# Designing a minibinder against a DUF4258 protein

The target is a DUF4258 domain-containing protein from Pseudomonadota. Its binding site spans helices, strands and a loop, and combines many arginines and lysines with aromatic and aliphatic side chains.

Target sequence: MDFSDAIFSEHAKSEAERRDIPEDVIRQCLSRPSLVRNVRSGRVVVQREIAFGDPPRHYLLRIFVDIDRSPPRVVTVYRTSKIAKYIGAP

The starting binder, 88 residues long: GELIDEDDLEEALAEIYVELSDAGGREIAHKALRSLREELSKRGLRRYSFRELRRLALEAAREHYPNPKRLIRFARAIIRVFRRLARR

Structure prediction before any mutation:
């Protein structure tokens, strides 16, 4: 699945900047997600593991995307070190 | 209830924004999130429960949007978020 044509809302840009998440990292996740989960009708969360920081640590990037519009819209983004919480098997 | 950490906080803040933007619009959601972050900063708490975070989110929204009709939709959205998050 490929969400690389998604546009960023102003809120998503502000949150990415505040969290120091580079836009190119977000776009790579949008183009090559590891996992996509439905949040509700018309909205997904797009996920990919990333390395971030100095020294690098593993995080899960979570990107909320509205797909019931064209182009899709990135609603917000954050990262978490709790990778197993979101992509671990039951 | 159980205490949350910084990662759980970031999840809750994102979920609050997502739900509030659907219920009351992105501007209200953005302002509520900003007020909540300011309140958390003032308290200096290292940890608190989802229930406490929910209450602080409702207070932050009320502080900025005293219109009762709009606030009711906003409050219902916040309650929905925290019920969903508490089950995780």
């Amino acid at each position: 699945m490929d969400f690389s044509d998604a546009i960023f809302s102003e809120h998503a840009k502000s949150e990415a900047e505040r969290r120091d998440i580079p836009e190119d990292v977000i776009r790579q996740c949008l183009s090559r997600p590891s996992l996509v989960r439905n949040v509700r009708s018309g909205r997904v969360v797009v996920q990919r593991e990333i390395a971030f920081g100095d020294p690098p640590r593993h995080y899960l990037l979570r990107i909320f995307v509205d797909i019931d519009r064209s182009p899709p819209r990135v609603v917000t983004v954050y990262r978490t070190s709790k990778i197993a919480k979101y992509i671990g098997a039951p | 209830g159980e205490l949350i950490d910084e990662d759980d906080l970031e999840e809750a803040l994102a979920e609050i924004y997502v739900e509030l933007s659907d219920a009351g619009g992105r501007e209200i959601a953005h302002k509520a999130l900003r007020s909540l972050r300011e309140e958390l900063s003032k308290r200096g708490l290292r940890r608190y429960s989802f229930r406490e975070l929910r209450r602080l989110a409702l207070e932050a929204a009320r502080e900025h949007y005293p219109n009762p009709k709009r606030l009711i939709r906003f409050a219902r959205a916040i309650i929905r978020v925290f019920r969903r998050l508490a089950r995780r």

All structures and outcomes here are computed, so a change in binding is a prediction and not a measurement.

The binder meets the target mainly through its first helix, with further contacts from its second helix and first strand. Each step makes substitutions in the incumbent, the best design so far, and is compared with it.

## Step 1: Asp8 to Ser

Changing binder Asp8 to Ser leaves predicted affinity about the same. In the first helix, the aspartate forms salt bridges with target Lys82 and Lys85, whereas serine only hydrogen bonds to Lys82. A charge here seems dispensable, perhaps because other binder acids also serve these lysines. The incumbent stays.

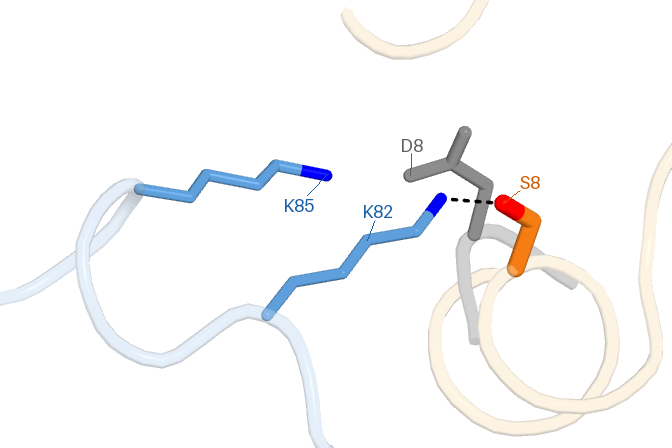
Asp8 to Ser beside target Lys82 and Lys85, with the old side chain gray, the new one orange and target residues blue. Here and below, any dashes link polar atoms that lie close in one sampled model; the text goes by what most predictions agree on, which may be fewer bonds.

## Step 2: Arg88 to Lys

Binder Arg88 to Lys is computed to be neutral. This terminal arginine only grazes target Tyr86, and lysine makes no lasting contact, so little is at stake. Arg88 is kept.

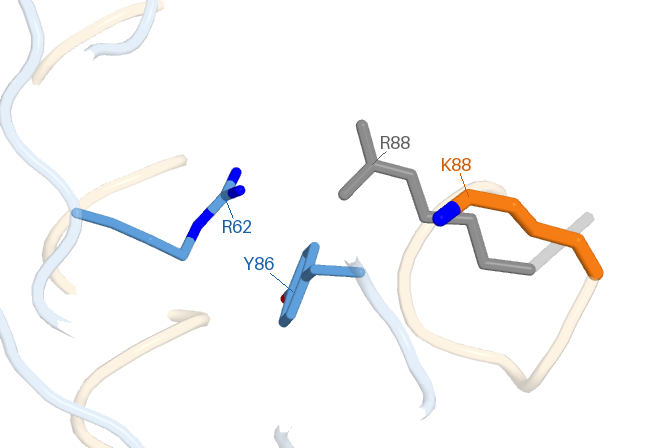
Arg88 to Lys, with target Arg62 and Tyr86.

## Step 3: Glu10 to Ile

With binder Glu10 changed to Ile, predicted affinity is lower. The first-helix glutamate forms a salt bridge with target Arg19. Isoleucine rests against Arg19 and Tyr78 but cannot pair with a charge, and binder Asp7 also loses its hydrogen bond to the backbone of target Ser81. Nonpolar contact appears to be a poor exchange for the ion pair, and Glu10 remains.

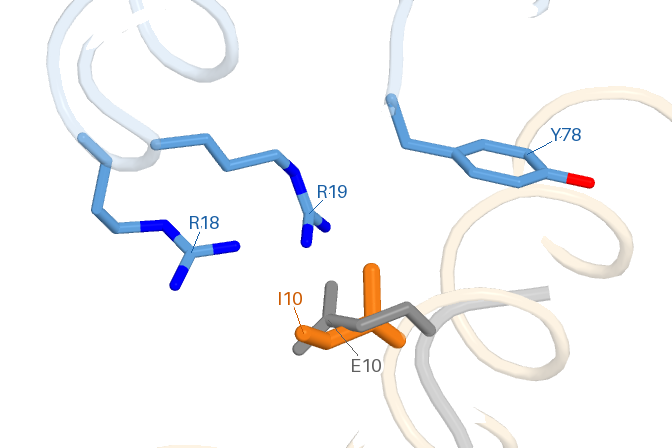
Glu10 to Ile, with target Arg18, Arg19 and Tyr78.

## Step 4: Asp7 to Glu and Glu10 to Ile

Combining binder Asp7 to Glu with Glu10 to Ile is predicted to destabilize the complex. In the first helix, Glu7 preserves the aspartate's hydrogen bonds to target Ser81 and its contact with Thr80, while leaning on Ser81 instead of Lys82. Binder Ser21 gains a hydrogen bond to target Arg43. Ile10 again touches target Arg19 without a salt bridge, the likely cost given step 3. Neither substitution is adopted.

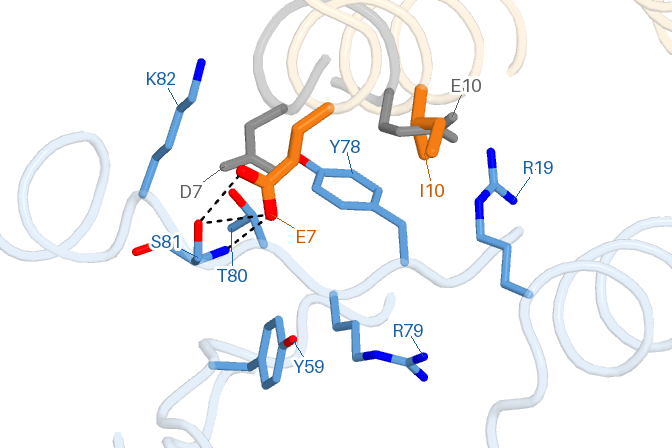
Asp7 to Glu and Glu10 to Ile, with target residues including Arg19, Thr80, Ser81 and Lys82.

## Step 5: Asp7 to Glu and Glu10 to Phe

Computed binding goes down when binder Asp7 to Glu accompanies Glu10 to Phe. Glu7 behaves as before, while Phe10 lies against target Arg19 and hydrogen bonds to it through the binder backbone. Elsewhere, binder Glu15 gains bonds to target Arg62 and Tyr78, binder His30 loses its hydrogen bond to target His11, and binder Arg26 nears the like charge of target Arg69. The missing Arg19 salt bridge is a plausible cause, though not an isolated one. The incumbent stands.

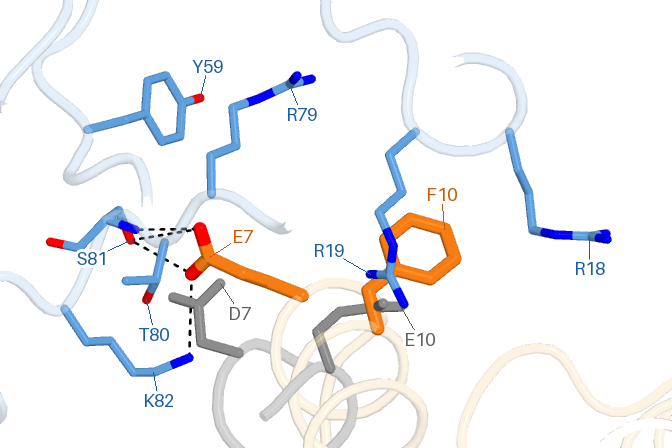
Asp7 to Glu and Glu10 to Phe, with target residues including Arg18, Arg19, Thr80 and Ser81.

## Step 6: Tyr17 to Ser

Binder Tyr17 to Ser is computed to be strongly unfavorable. The tyrosine, in the first helix, fits against target His11 and Val75. Serine hydrogen bonds to His11 but no longer reaches Val75, which suggests that a small polar group cannot replace the ring's broad surface. Tyr17 stays.

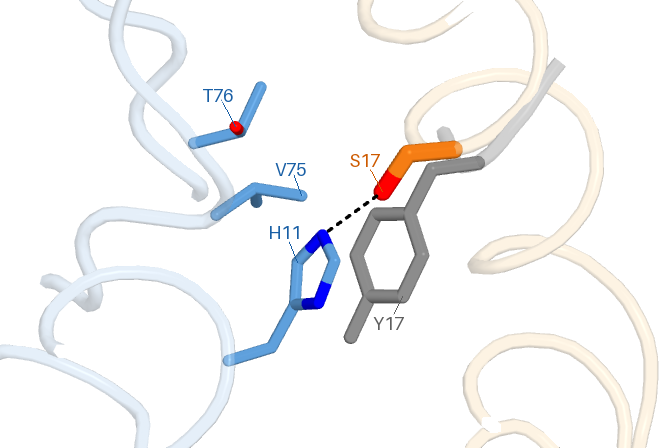
Tyr17 to Ser, with target His11, Val75 and Thr76.

## Step 7: Glu11 to Ser and Tyr17 to Arg

Predicted affinity is far lower with binder Glu11 to Ser and Tyr17 to Arg. In the incumbent's first helix, Glu11 contacts target Tyr78 and Tyr86, hydrogen bonds to the latter and forms a salt bridge with Lys85. The variant cannot be placed reliably on the target, so its contacts are unknown. Losing the acid, losing the ring or adding positive charge could each contribute. Both substitutions are discarded.

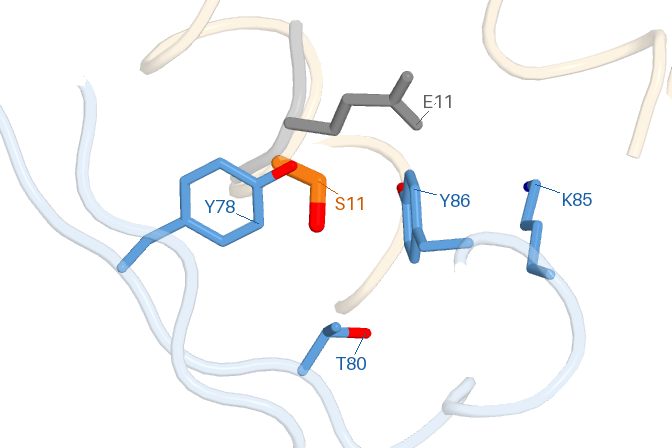
Glu11 to Ser, with target Tyr78, Thr80, Lys85 and Tyr86.

## Step 8: Asp8 to Arg and Tyr17 to Gly

Binder Asp8 to Arg together with Tyr17 to Gly is predicted to destabilize the complex greatly. No trustworthy bound arrangement emerges. Arginine would bring positive charge toward target Lys82 and Lys85, while glycine removes the ring and tends to weaken a helix. Their shares cannot be separated, and the incumbent remains.

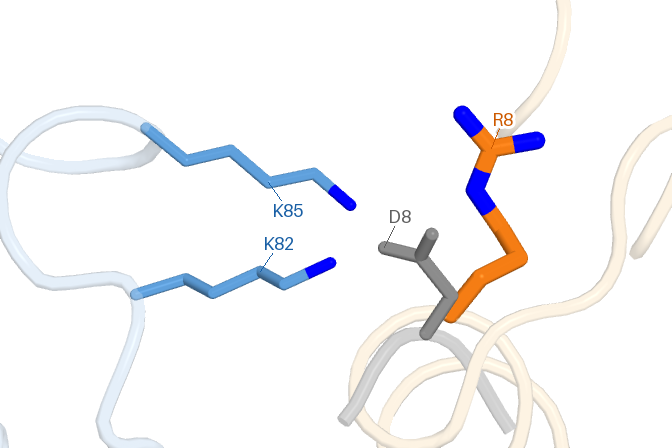
Asp8 to Arg, with target Lys82 and Lys85.

## Step 9: Tyr17 to His and Asp22 to Glu

For binder Tyr17 to His with Asp22 to Glu, computed binding goes down sharply. Asp22, in the first helix, forms salt bridges with target Arg40 and Arg43, and glutamate keeps that charge on a longer arm. Histidine is smaller and more polar than tyrosine. The variant's position on the target is uncertain, so contacts cannot tell us which change matters. Neither is kept.

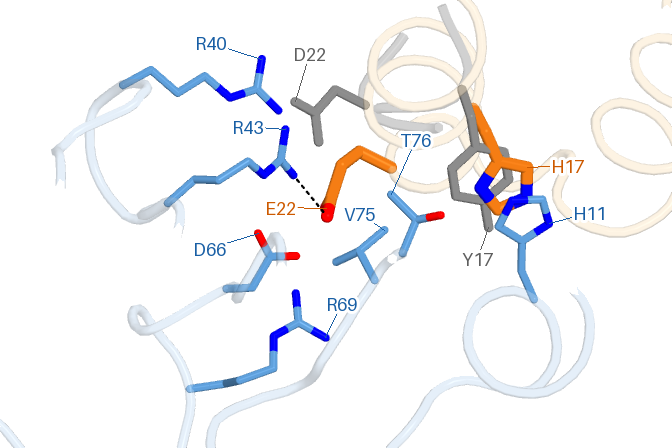
Tyr17 to His and Asp22 to Glu, with target residues including His11, Arg40, Arg43 and Val75.

## Step 10: Arg26 to Ala

Binder Arg26 to Ala makes no appreciable difference to predicted affinity. Alanine at this second-helix position removes a positive charge near target Arg73 and makes no persistent contact. Binder Glu15 and Ser21 also gain bonds to target Arg62 and Arg43, respectively. The contacts do not explain why these apparent gains yield nothing, and Arg26 is retained.

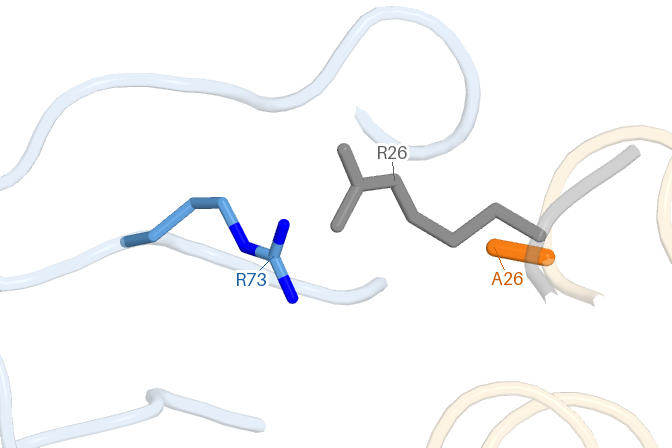
Arg26 to Ala, with target Arg73.

## Step 11: Glu10 to Lys

Replacing binder Glu10 with Lys is computed to be very unfavorable. The complex can no longer be modelled with confidence. Lysine forfeits the salt bridge with target Arg19 and presumably repels that arginine, which would explain a larger penalty than isoleucine incurs. The incumbent holds.

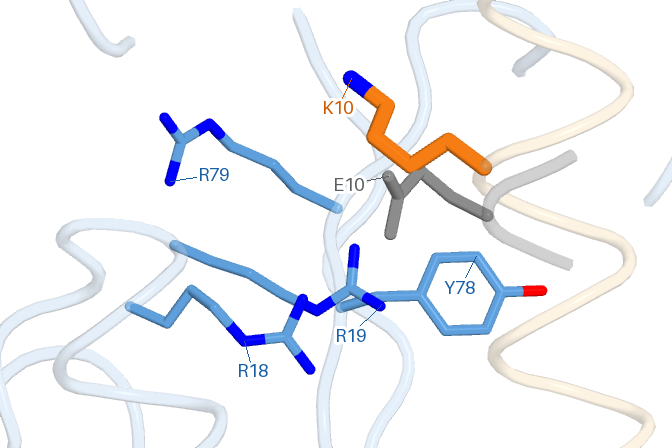
Glu10 to Lys, with target Arg18, Arg19, Tyr78 and Arg79.

## Step 12: Asp7 to Tyr and Glu10 to Trp

Binder Asp7 to Tyr plus Glu10 to Trp gives much lower predicted affinity. No dependable binding geometry is found. Bulky rings replace the acids that bond to target Ser81 and Arg19, so crowding and lost polar interactions are both possible causes. The pair is dropped.

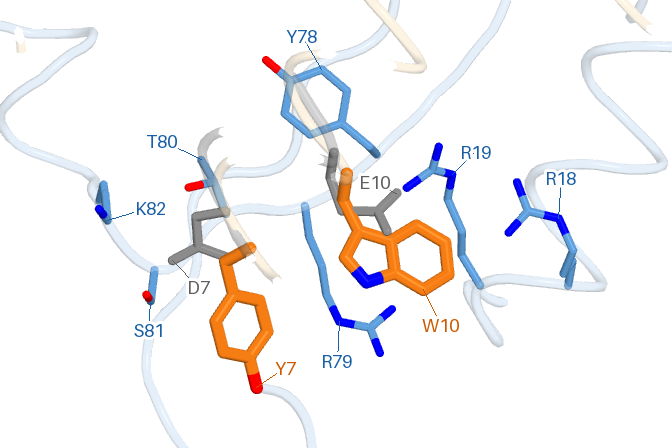
Asp7 to Tyr and Glu10 to Trp, with target residues including Arg19, Tyr78, Thr80 and Ser81.

## Step 13: Val18 to Thr

Computed binding holds roughly level with binder Val18 to Thr. In the first helix, valine sits against target Arg43 and Phe64, and its backbone hydrogen bonds to Arg43. Threonine only brushes these residues, Val75 and Thr76. Its similar size and shape may explain why it is tolerated. Val18 stays.

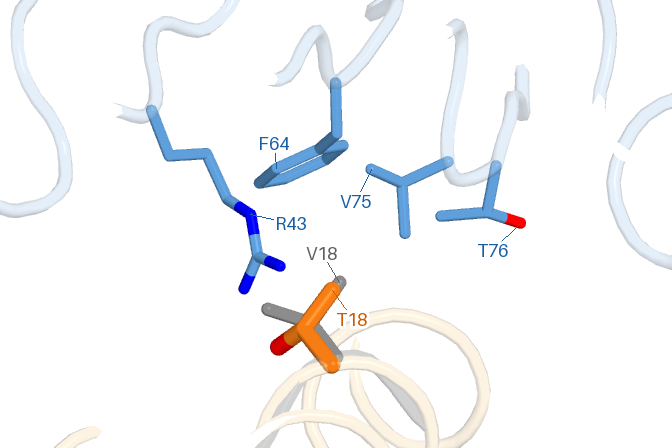
Val18 to Thr, with target Arg43, Phe64, Val75 and Thr76.

## Step 14: Asp7 to Gln

Binder Asp7 to Gln neither raises nor lowers predicted affinity noticeably. Glutamine trades the aspartate's contacts along target Thr80, Ser81 and Lys82 for a hydrogen bond to Thr80. Binder Glu15 and Ser21 again gain bonds to target Arg62 and Arg43. A neutral polar side chain seems sufficient here, but the incumbent is unchanged.

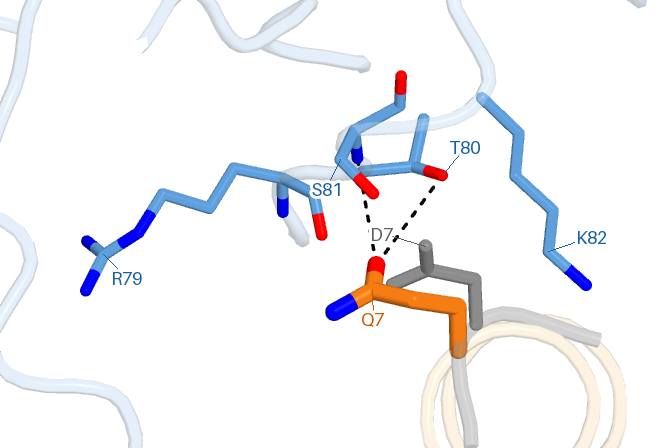
Asp7 to Gln, with target Arg79, Thr80, Ser81 and Lys82.

## Step 15: Glu10 to Asp and Tyr17 to Phe

Together, binder Glu10 to Asp and Tyr17 to Phe are predicted to stabilize the complex. Asp10 keeps the salt bridge with target Arg19, adds another with Arg18 and contacts Tyr78. Phe17 preserves the fit against target His11 and Val75, so the tyrosine hydroxyl appears unnecessary. Binder Ser21 gains a hydrogen bond to target Arg43, while binder His30 and Leu33 settle against target Glu10 and His11, respectively. Neither substitution is tested alone, so credit goes to the pair, and this design becomes the incumbent.

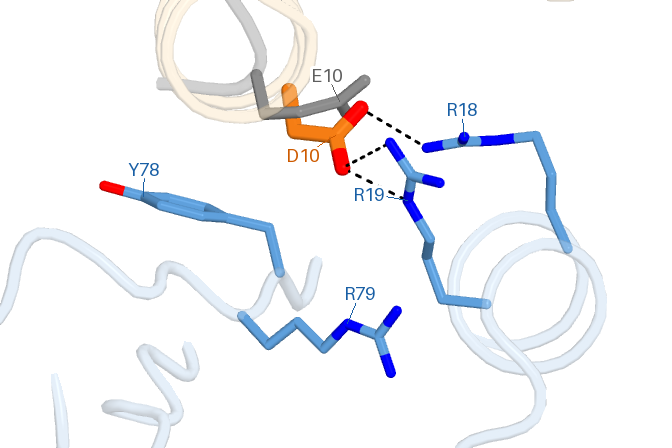
Glu10 to Asp, with target Arg18, Arg19, Tyr78 and Arg79.

## Step 16: Val18 to Leu

Predicted affinity is higher with binder Val18 to Leu. Leucine keeps contact with target Arg43 and Phe64 and extends to Val75 and Thr76. The hydrogen bonds to Arg43 from this position's backbone and from binder Ser21 disappear, as does a contact between binder Arg88 and target Lys85. The longer side chain probably outweighs these losses by covering a patch that threonine only skims. Leu18 joins the incumbent.

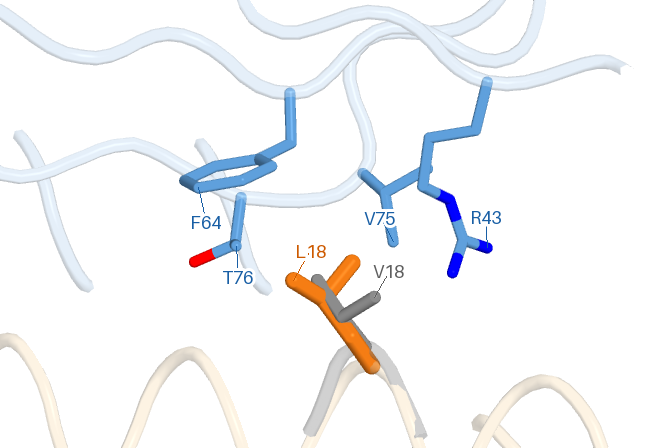
Val18 to Leu, with target Arg43, Phe64, Val75 and Thr76.

## Step 17: Asp10 to Ser

Binder Asp10 to Ser is computed to be unfavorable. In the current incumbent, the aspartate pairs with target Arg19 and touches Tyr78. Serine keeps the Tyr78 contact but reduces the salt bridge to a hydrogen bond, and binder Leu33 loses touch with target His11. Charge, beyond mere polarity, seems to matter here. Asp10 stays.

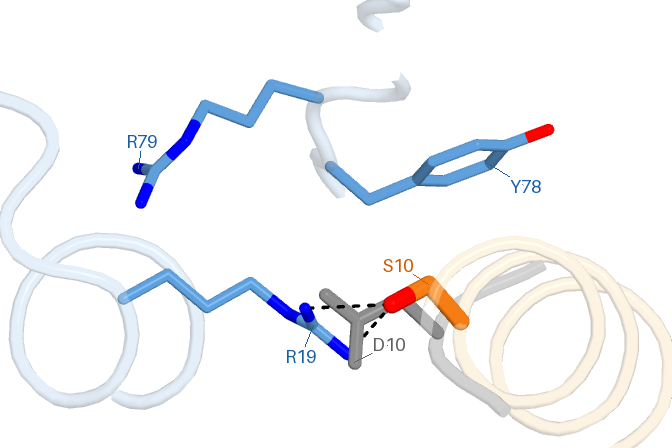
Asp10 to Ser, with target Arg19, Tyr78 and Arg79.

## Step 18: Asp10 to Ser and Arg46 to Lys

When binder Asp10 to Ser comes with Arg46 to Lys, computed binding goes down. Position 46 lies in a loop, where neither side chain engages the target consistently. Ser10 and Leu33 behave as in step 17, and binder Arg37 gains a backbone hydrogen bond to target Arg18. The lost salt bridge is again the likely cause, and neither substitution is adopted.

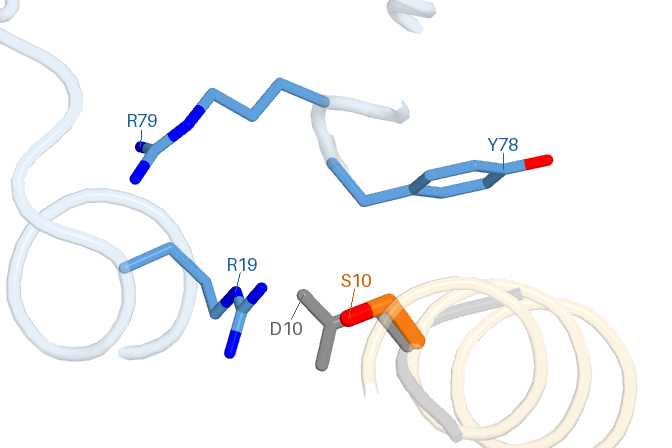
Asp10 to Ser, with target Arg19, Tyr78 and Arg79.

## Step 19: Ala75 to Met

Binder Ala75 to Met is computed to be favorable. Neither residue at this fourth-helix position has a lasting contact with the target, so contacts do not explain the gain. Methionine might improve the binder's own packing, but that is conjecture. Met75 is carried forward.

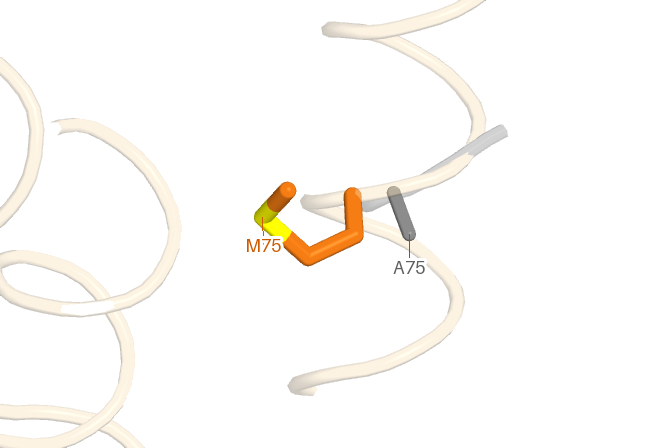
Ala75 to Met, with no target residue close enough to be drawn.

## The final design

The best design overall carries Glu10 to Asp, Tyr17 to Phe, Val18 to Leu and Ala75 to Met. Its predicted affinity is far higher than that of the start, and its interface is modelled with confidence.

Final sequence: GELIDEDDLDEALAEIFLELSDAGGREIAHKALRSLREELSKRGLRRYSFRELRRLALEAAREHYPNPKRLIRFMRAIIRVFRRLARR

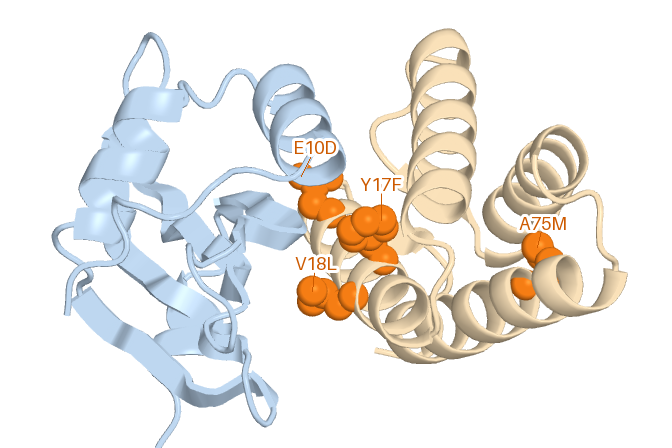
The whole final complex, with the target pale blue, the binder pale orange and side chains that differ from the start as orange spheres.

## What this target wants from a binder

The predictions favor a helix with a nonpolar patch flanked by acids. Binder position 17 is best served by a large aromatic ring, Phe or Tyr, against target His11 and Val75. Position 18 favors Leu, which spans target Arg43, Phe64, Val75 and Thr76. Position 10 calls for an acid facing target Arg19, with Asp in the best design.

Binder Glu11 and Asp22 also hold salt bridges, the former to target Lys85 and the latter to Arg40 and Arg43, though neither is tested alone. Binder positions 7 and 8 tolerate neutral polar side chains, and the changes tried at 26 and 88 are computed to matter little. Away from the interface, Met is favored at binder position 75.

The predictions argue against uncharged side chains at binder position 10, and more strongly against a positive charge there or a small polar residue in place of the ring at 17.